Researcher: A phenylalanine on a target helix, close to an arginine and a histidine, marks this site on the putative HDIG domain from Ruminiclostridium cellobioparum.

The target sequence is: MNRAQALEELKLRLFDRHILFRSLVVEAIMEELAGYFNADTALWGLTGLLHDIDYEKTLDRPGLHGITGAEILENLDVDEAVVYSVRAHNDRNNIPRKRKMDKALYLSDFVADYIINYCSRHKPMVPETTAGAVLQQIRSGELHPDKFAELGIAQQEFVELALKAFEKVTEP

The starting minibinder, 63 residues long, is: KKSEAYQRFLNYFFSHDLRGLEEFEALLALYNELSPREQEASGAIMVGVTERLEELRAARRAQ

The predicted pose of the binder on its target:
Amino acid sequence: MNRAQALEELKLRLFDRHILFRSLVVEAIMEELAGYFNADTALWGLTGLLHDIDYEKTLDRPGLHGITGAEILENLDVDEAVVYSVRAHNDRNNIPRKRKMDKALYLSDFVADYIINYCSRHKPMVPETTAGAVLQQIRSGELHPDKFAELGIAQQEFVELALKAFEKVTEP
Amino acid sequence: KKSEAYQRFLNYFFSHDLRGLEEFEALLALYNELSPREQEASGAIMVGVTERLEELRAARRAQ
Repeated sequence: MNRAQALEELKLRLFDRHILFRSLVVEAIMEELAGYFNADTALWGLTGLLHDIDYEKTLDRPGLHGITGAEILENLDVDEAVVYSVRAHNDRNNIPRKRKMDKALYLSDFVADYIINYCSRHKPMVPETTAGAVLQQIRSGELHPDKFAELGIAQQEFVELALKAFEKVTEP
Repeated sequence: KKSEAYQRFLNYFFSHDLRGLEEFEALLALYNELSPREQEASGAIMVGVTERLEELRAARRAQ
């Protein structure tokens, strides 16, 4: 599946434009991280783009989120590495994150949400202020800081890459 | 470097639930006030908006 096909599949299933936008942000963060780790940029980007394909279908059944997404992607003949990362990204399913891509997706999902929530409250967006706010939210305990060390990247460096990706999506 | 028109566009997108025809038409109106360069750059925000607008307009006509 190429990116254009993946985007069409998302538009068929994600009707909330904010969720579709967040999928594009996570795609961009995963692409920056692939560059950082000298990994497959297209594969990592596709993983970020598709990770919430089941979001609206599983709103009232959060334990099925990720599992349902993985099933949809299997039926679309998506790469098994992408399918596994999507299956493993929801903590409720207790599926181990084994590869760097699995761990990167998990973190990118949280950090994208932190950035977007900050932008909803503080306009216009100021990158330095947003970085501080995201780091503070990481330290407040919802996302365990050891997860960044497990991936092999410092928290501040991750957040800087994520904001760079976000700017590519939102800036001329 | 962001123009006032672009800031209004972004602020609207981030602060509104885009659910109905009125919200999508308001977003499109703000988009149409952008420069061509700004319109090109706002692609991520506008993904699927045209398709959804056409669906909502068709549903309105069927009522």

How do they meet?

Modeller: All structures and outcomes here are computed, and none is confirmed by experiment. Binder F13, F14, A44 and I45 gather around that phenylalanine, target F21. Binder F24 and V49 lie against target R17, while binder K2 and Y6 reach the target's C-terminal end.

Researcher: Call the best design so far the parent sequence. The first trial swaps binder L10, a helix 1 residue that grazes target T170. What does L10T do?

Modeller: It is predicted to be damaging, and no reliable binding arrangement emerges. Threonine is smaller and less suited to helices than leucine, so it may weaken helix 1.

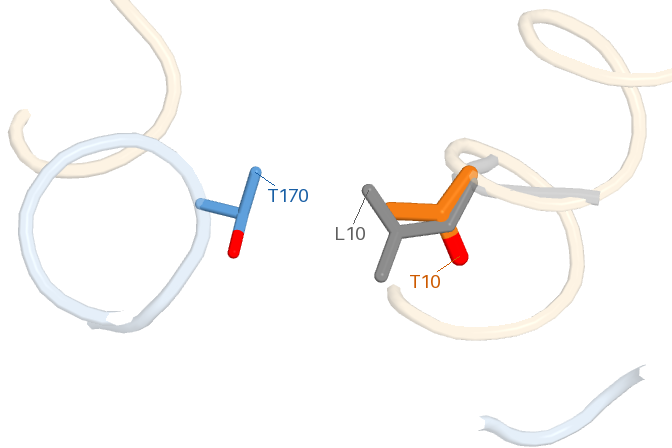
L10T near target T170, with the old side chain gray, the new one orange and target residues blue. These views use one predicted model apiece and draw its polar contacts as dashes; the text goes by what most predictions agree on, which may be fewer bonds.

Researcher: Binder A44 and I45, in helix 3, both rest on target F21. What about A44P+I45F?

Modeller: The pair is disfavored by the calculation, and the binder's placement becomes uncertain. Proline may disturb the helix, although neither swap is tested alone.

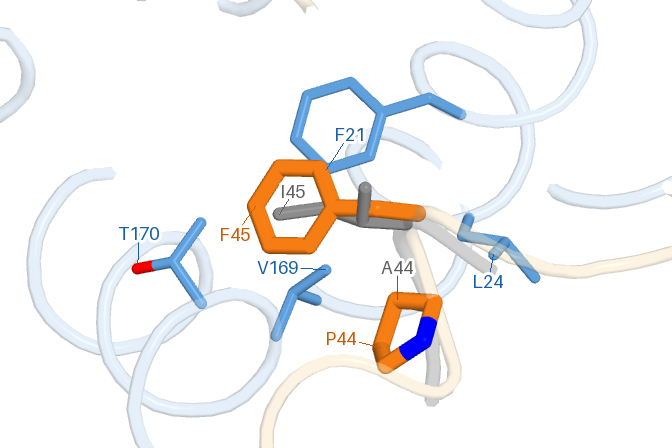
A44P+I45F with target F21, L24, V169 and T170.

Researcher: I45T+E51D changes that same isoleucine and the helix 4 glutamate that forms a salt bridge with target K11.

Modeller: This is predicted to be severely damaging, leaving no dependable complex. Threonine probably offers target F21 too little hydrophobic surface, and aspartate may fall short of the lysine.

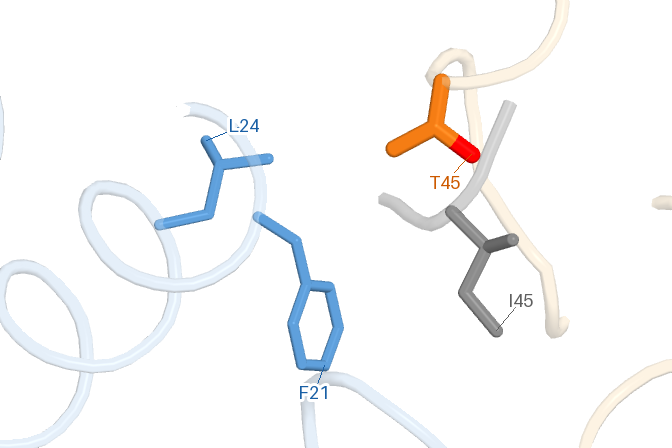
I45T overlaid on the earlier pose, with target F21 and L24.

Researcher: And I45F+V49F, where the isoleucine meets target F21 and the helix 4 valine meets target R17?

Modeller: It is strongly favored by the calculation and becomes the parent sequence. Binder F45 keeps target F21 and adds T170. Binder F49 only brushes target R17, but binder F13 and L18 now settle against that arginine. The larger rings may seat the binder more snugly, though the credit belongs to the pair. Evidently F45 can fit, which casts suspicion on the proline in A44P+I45F.

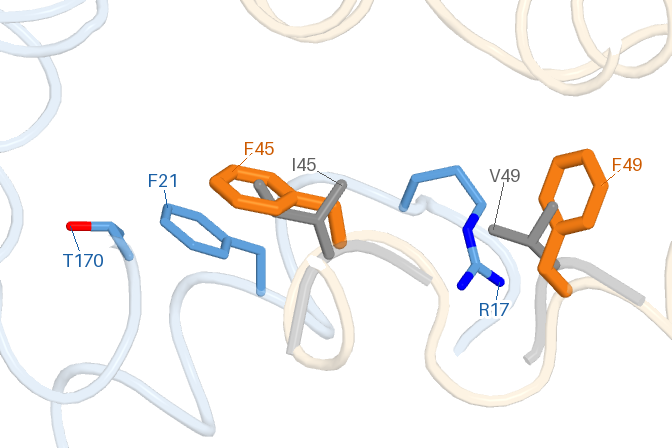
I45F+V49F with target R17, F21 and T170.

Researcher: Binder R52, in helix 4, leans on target F15. How does R52W fare?

Modeller: The swap is predicted to be damaging. Tryptophan contacts target F15, R17 and L20, and binder F45 gains a backbone hydrogen bond to target R17. These added contacts do not explain the decline.

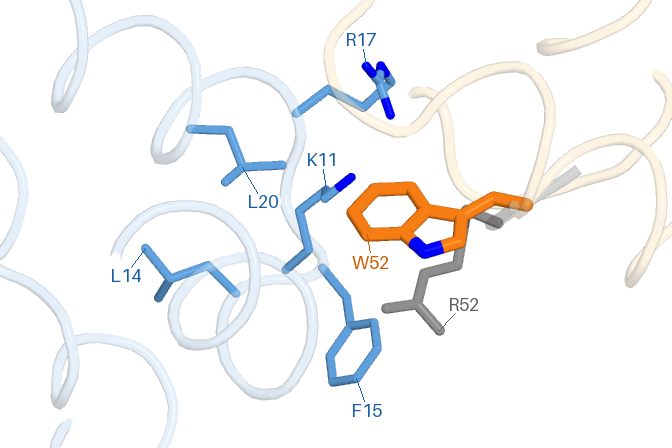
R52W with target K11, L14, F15, R17 and L20.

Researcher: Y6Q replaces a helix 1 tyrosine that hydrogen-bonds to the backbone of target T170 and lies against P172.

Modeller: It is predicted to be tolerated, with about the same result, so the parent sequence stays. Glutamine holds no steady contact, while binder R19 picks up target D16 and binder A44 picks up target V169. Either the tyrosine contributes little or those gains compensate.

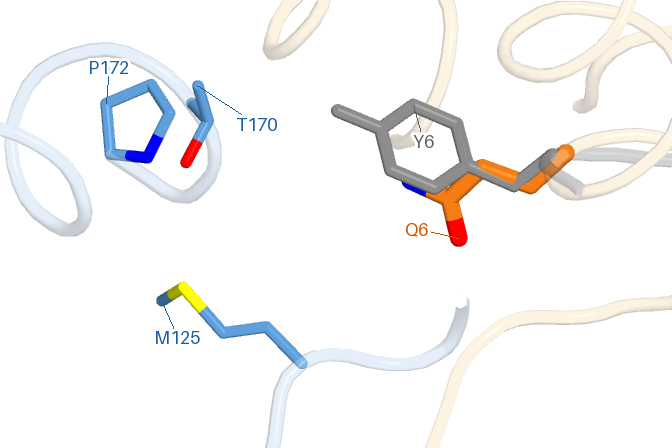
Y6Q with target M125, T170 and P172.

Researcher: What of R37E, in helix 3, where the arginine just reaches target P172?

Modeller: This too is predicted to be tolerated, and is not carried forward. Glutamate has no lasting target contact, suggesting that charge matters little at this edge.

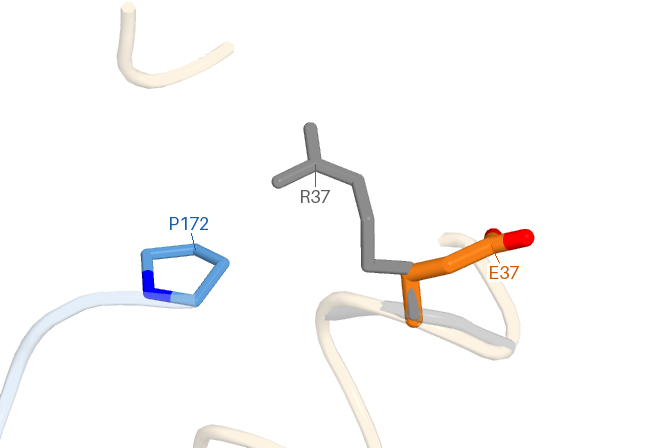
R37E with target P172.

Researcher: Binder F13, in helix 1, nestles against target R17, H18 and F21, with a backbone hydrogen bond to H18. Binder loop residue G48 skims target K11 and R17. What happens with F13M+G48A?

Modeller: It is strongly disfavored by the calculation. The binder docks differently, with M13 at target T129, G132 and Q136, and A48 at target Y118 and H122. Losing the ring, the glycine's flexibility or both may undermine the original fit.

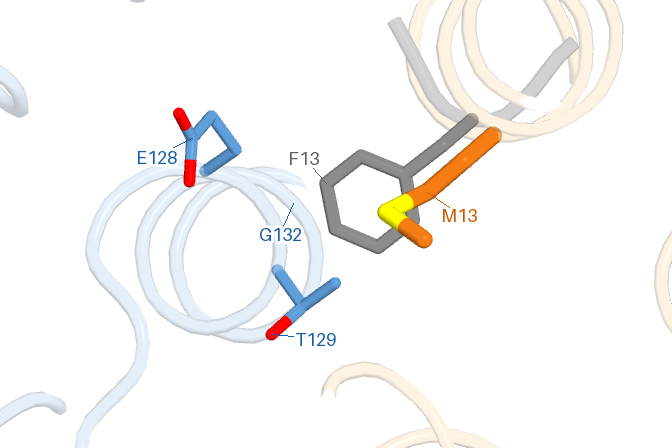
F13M, with the old binder overlaid on the new pose, near target E128, T129 and G132.

Researcher: D17P alters a binder loop residue in light contact with target H18.

Modeller: That swap is predicted to be advantageous and joins the parent sequence. Proline touches target H18 just as lightly, so contacts offer no explanation. It may stiffen the loop in a useful shape, or remove an unhelpful charge.

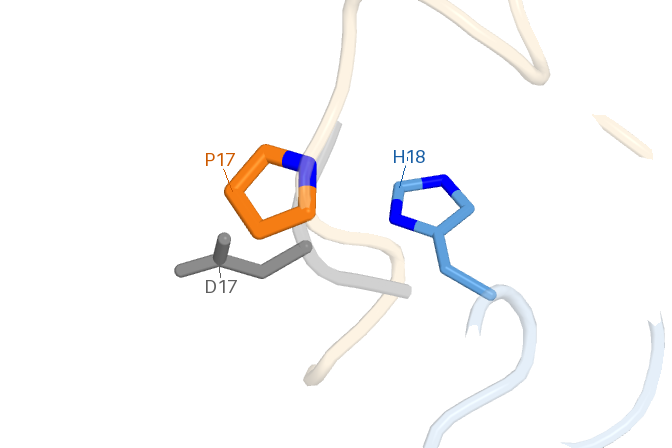
D17P with target H18.

Researcher: Binder L28, in helix 2, has no steady contact with the target. What does L28E do?

Modeller: It is disfavored by the calculation. Glutamate also finds no partner on the target, so the cost may lie in the packing of the binder's own helices.

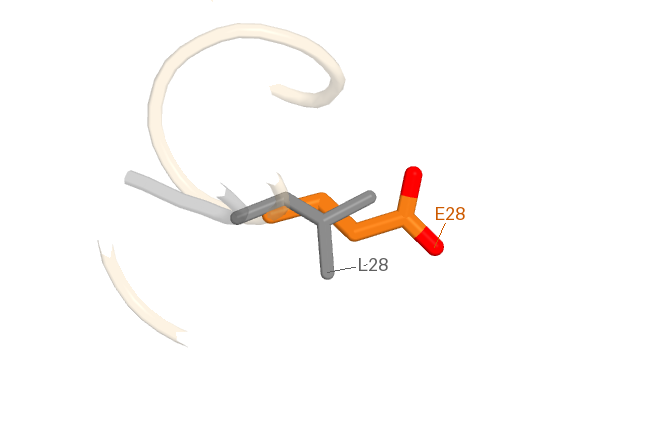
L28E, with no target residue near enough to draw.

Researcher: Consider L10V+F13M+L18F+M46F. In the parent sequence, L10 grazes target P124 and F13 holds target R17, H18 and F21. Binder loop residue L18 rests on target R17, which M46 in helix 3 only brushes.

Modeller: The combination is predicted to be highly damaging, and the binder cannot be placed with confidence. Losing F13 is again a plausible cause, but the other swaps could contribute.

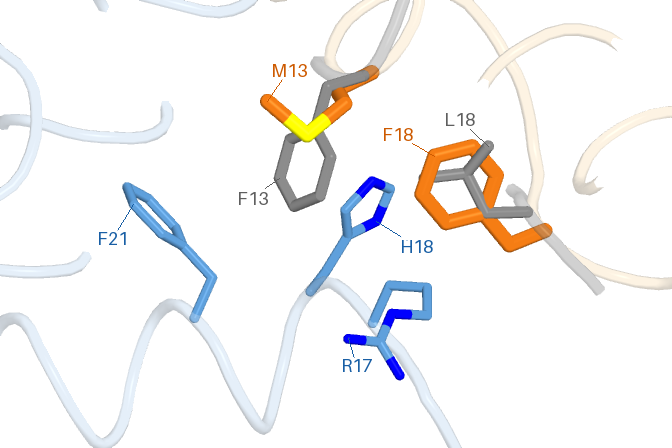
F13M+L18F overlaid on the earlier pose, with target R17, H18 and F21.

Researcher: F13Y+R37F adds a hydroxyl to that ring beside target R17, H18 and F21, and replaces the arginine skimming target P172.

Modeller: This trial is heavily disfavored by the calculation and yields no trustworthy arrangement. Since binder position 37 accepts glutamate, suspicion falls on the hydroxyl, which may not fit. A harmful effect of F37 remains possible.

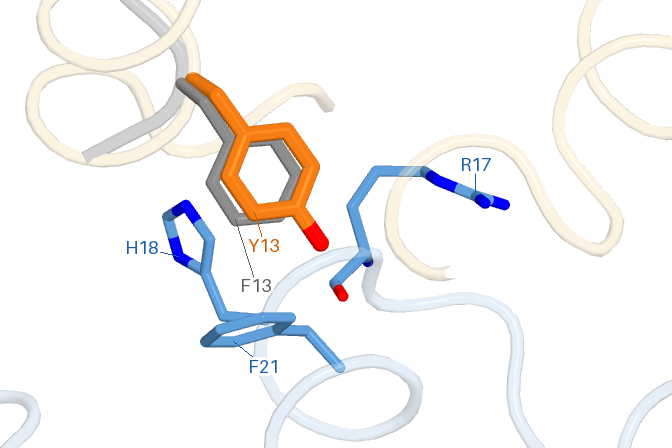
F13Y overlaid on the earlier pose, with target R17, H18 and F21.

Researcher: How about F13L+F49E, changing the same ring and the one lightly touching target R17?

Modeller: It is predicted to be very damaging, with no convincing docking. Glutamate could in principle pair with arginine, but any such benefit seems outweighed by removing the rings.

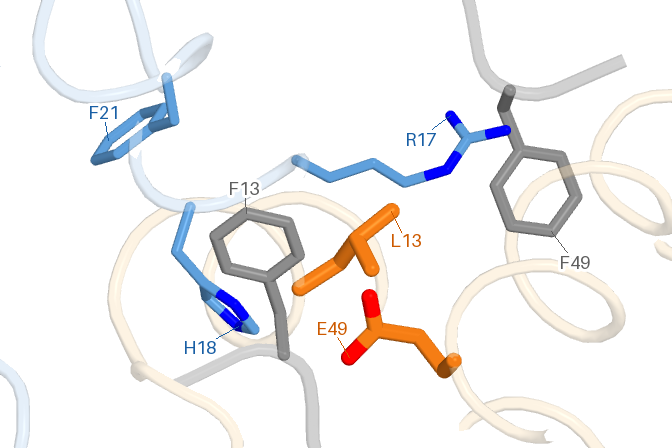
F13L+F49E with target R17, H18 and F21.

Researcher: In K2Y+Y6R+R37A+S42A, binder loop residue K2 starts against target P124, salt-bridged to E171. Binder Y6 meets target T170 and P172, binder R37 grazes that proline, and S42 in helix 3 has no steady partner.

Modeller: The set is favored by the calculation and becomes the parent sequence. Binder Y2 lies against target E171 and hydrogen-bonds to it, R6 keeps the bond to the target T170 backbone, and neither alanine holds a contact. Elsewhere, binder F14 gains target M125, and binder L18 forms a backbone-to-backbone hydrogen bond with target R17. Better seating may explain the gain, but no swap is isolated.

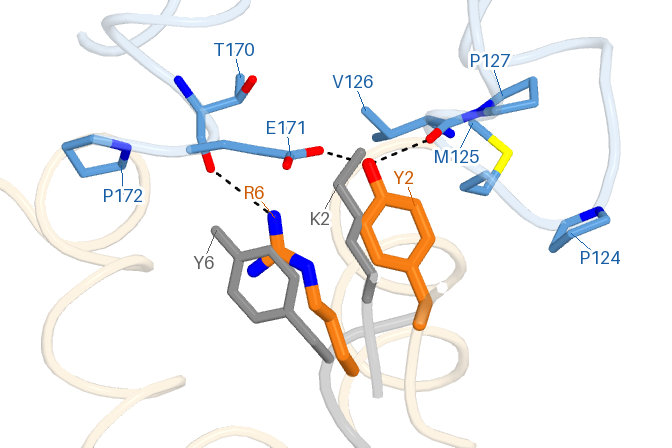
K2Y+Y6R with target P124 to P127 and T170 to P172.

Researcher: K1E reverses the charge of the binder's first side chain, which has no stable target contact.

Modeller: It is predicted to be tolerated but brings no real change, so K1 stays. Binder Y2 gains target P124, while the glutamate remains free, probably too peripheral to matter.

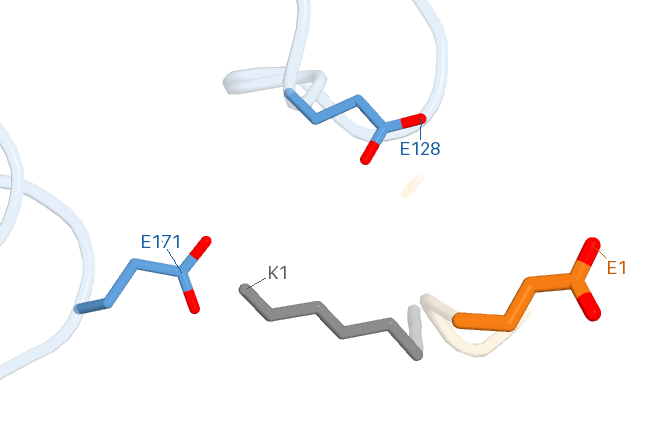
K1E with target E128 and E171.

Researcher: In the binder loop, H16 makes a backbone hydrogen bond to target H18, and R19 lies against target D16 in a salt bridge. What about H16Y+R19Y?

Modeller: The pair is strongly disfavored by the calculation, and the binding geometry becomes unreliable. Tyrosine cannot replace the salt bridge, and the bulky rings may also distort the loop.

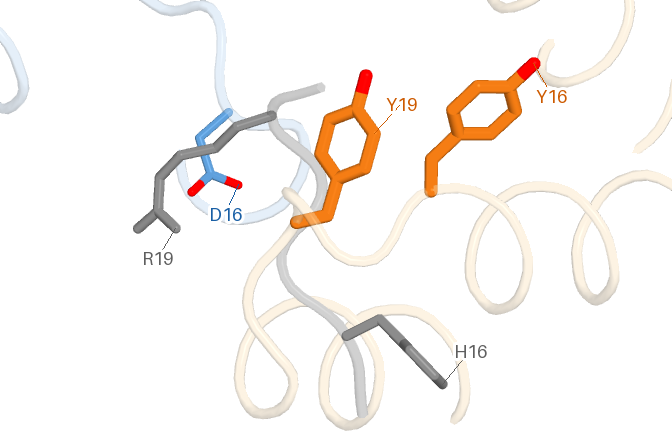
H16Y+R19Y overlaid on the earlier pose, with target D16.

Researcher: Y2R+F24V+F45I+T50P alters the tyrosine on target E171, the helix 2 ring on target R17, the ring on target F21 and T170, and a helix 4 threonine without steady contact.

Modeller: Together they are predicted to be severely damaging. Binder R2 and R6 form salt bridges with target E171, and binder V47 gains target L20. However, I45 keeps only target F21, and V24 and P50 hold nothing. Target R17 also loses its contact with binder F13 and its backbone bond to L18, while binder F14 loses target M125. Smaller side chains and a helix proline probably cost more than the salt bridges return.

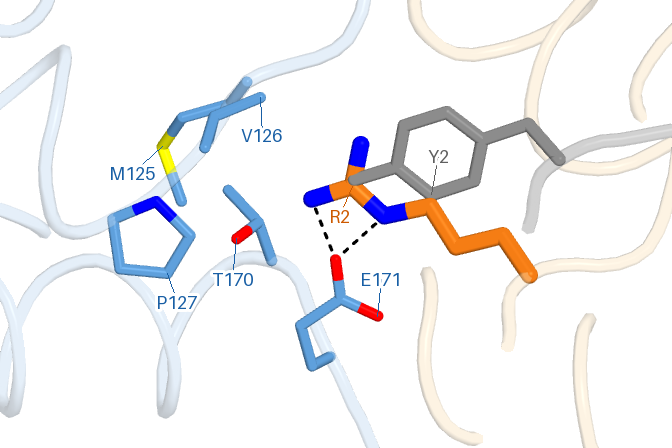
Y2R with target M125, V126, P127, T170 and E171.

Researcher: Binder L10 now brushes target M125, and F24 sits on target R17. What follows from L10D+F24M?

Modeller: It is sharply disfavored by the calculation. Methionine still contacts target R17, but aspartate has no steady partner, and binder L18 loses its backbone bond to that arginine. As with L10T, a polar residue may unsettle helix 1, though the lost ring could also matter.

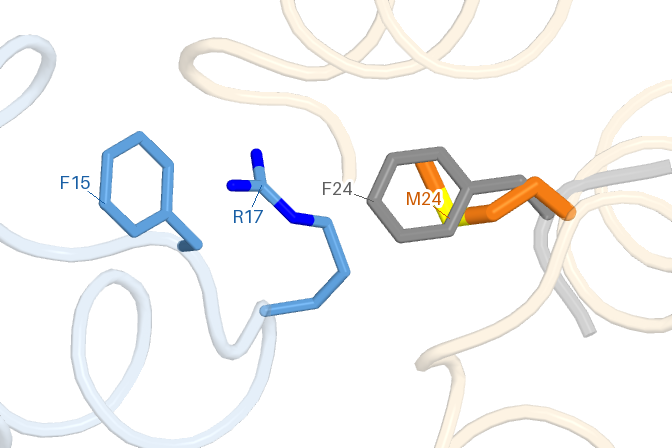
F24M with target F15 and R17.

Researcher: Take Y2F+F13I+F14L+E55W. Binder Y2 bonds to target E171, and F13 meets target R17, H18 and F21. Its helix 1 neighbour F14 spans target F21, I116, S120 and M125, while E55 in binder helix 4 skims target F15.

Modeller: This is predicted to be highly damaging, with no credible complex. Isoleucine and leucine probably cannot reproduce the broad, flat contacts around target F21, although the other swaps cloud that reading.

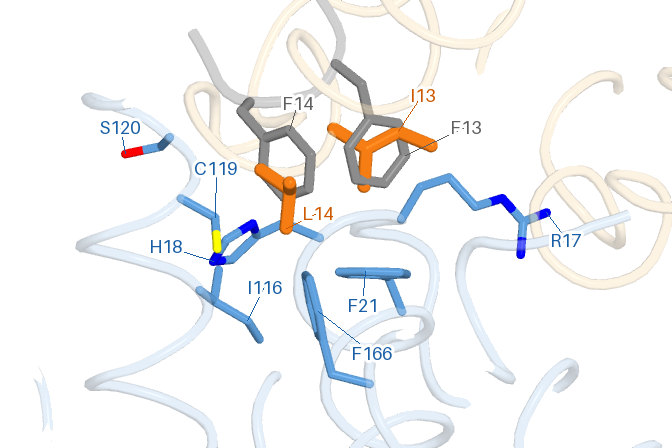
F13I+F14L with target residues including R17, H18, F21, I116 and S120.

Researcher: Which design comes out best overall?

Modeller: The one carrying K2Y+Y6R+D17P+R37A+S42A+I45F+V49F. It is strongly favored by the calculation over the start, and its interface is predicted with confidence.

Its sequence is: KYSEARQRFLNYFFSHPLRGLEEFEALLALYNELSPAEQEAAGAFMVGFTERLEELRAARRAQ

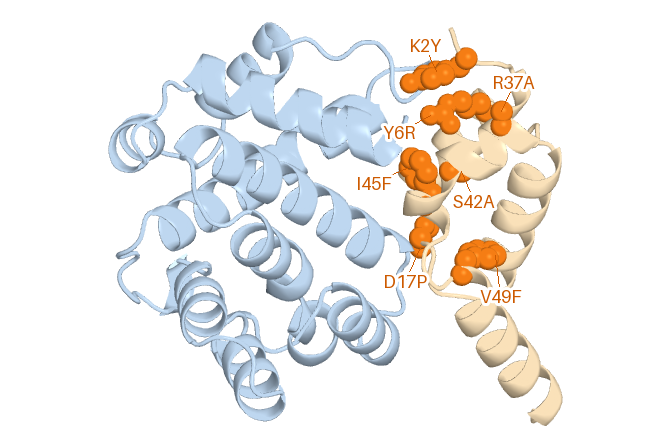
The whole final complex, with the target pale blue, the binder pale orange and side chains that differ from the start as orange spheres.

Researcher: So what does this target want from a binder?

Modeller: The predictions favor phenylalanines at binder positions 13, 14 and 45, surrounding target F21. Every variant lacking F13 does much worse, even with tyrosine there, though each carries other swaps. Small A44 and hydrophobic V47 extend the patch, reaching target V169 and target L7 and L24, respectively.

Around target R17, they favor hydrophobic side chains, namely binder L18, F24 and F49 alongside F13. The preferred binder loop has proline at 17, backbone hydrogen bonds from 16 and 18, and arginine at 19 to pair with target D16. Binder positions 2 and 6 offer hydrogen bonds to target E171 and T170, though 6 appears flexible in identity, as do 1 and 37.

The predictions argue against shrinking the central rings, making binder L10 or L28 polar and, less certainly, putting proline at helical positions 44 or 50. Extra contact alone is not enough, as tryptophan at binder position 52 illustrates.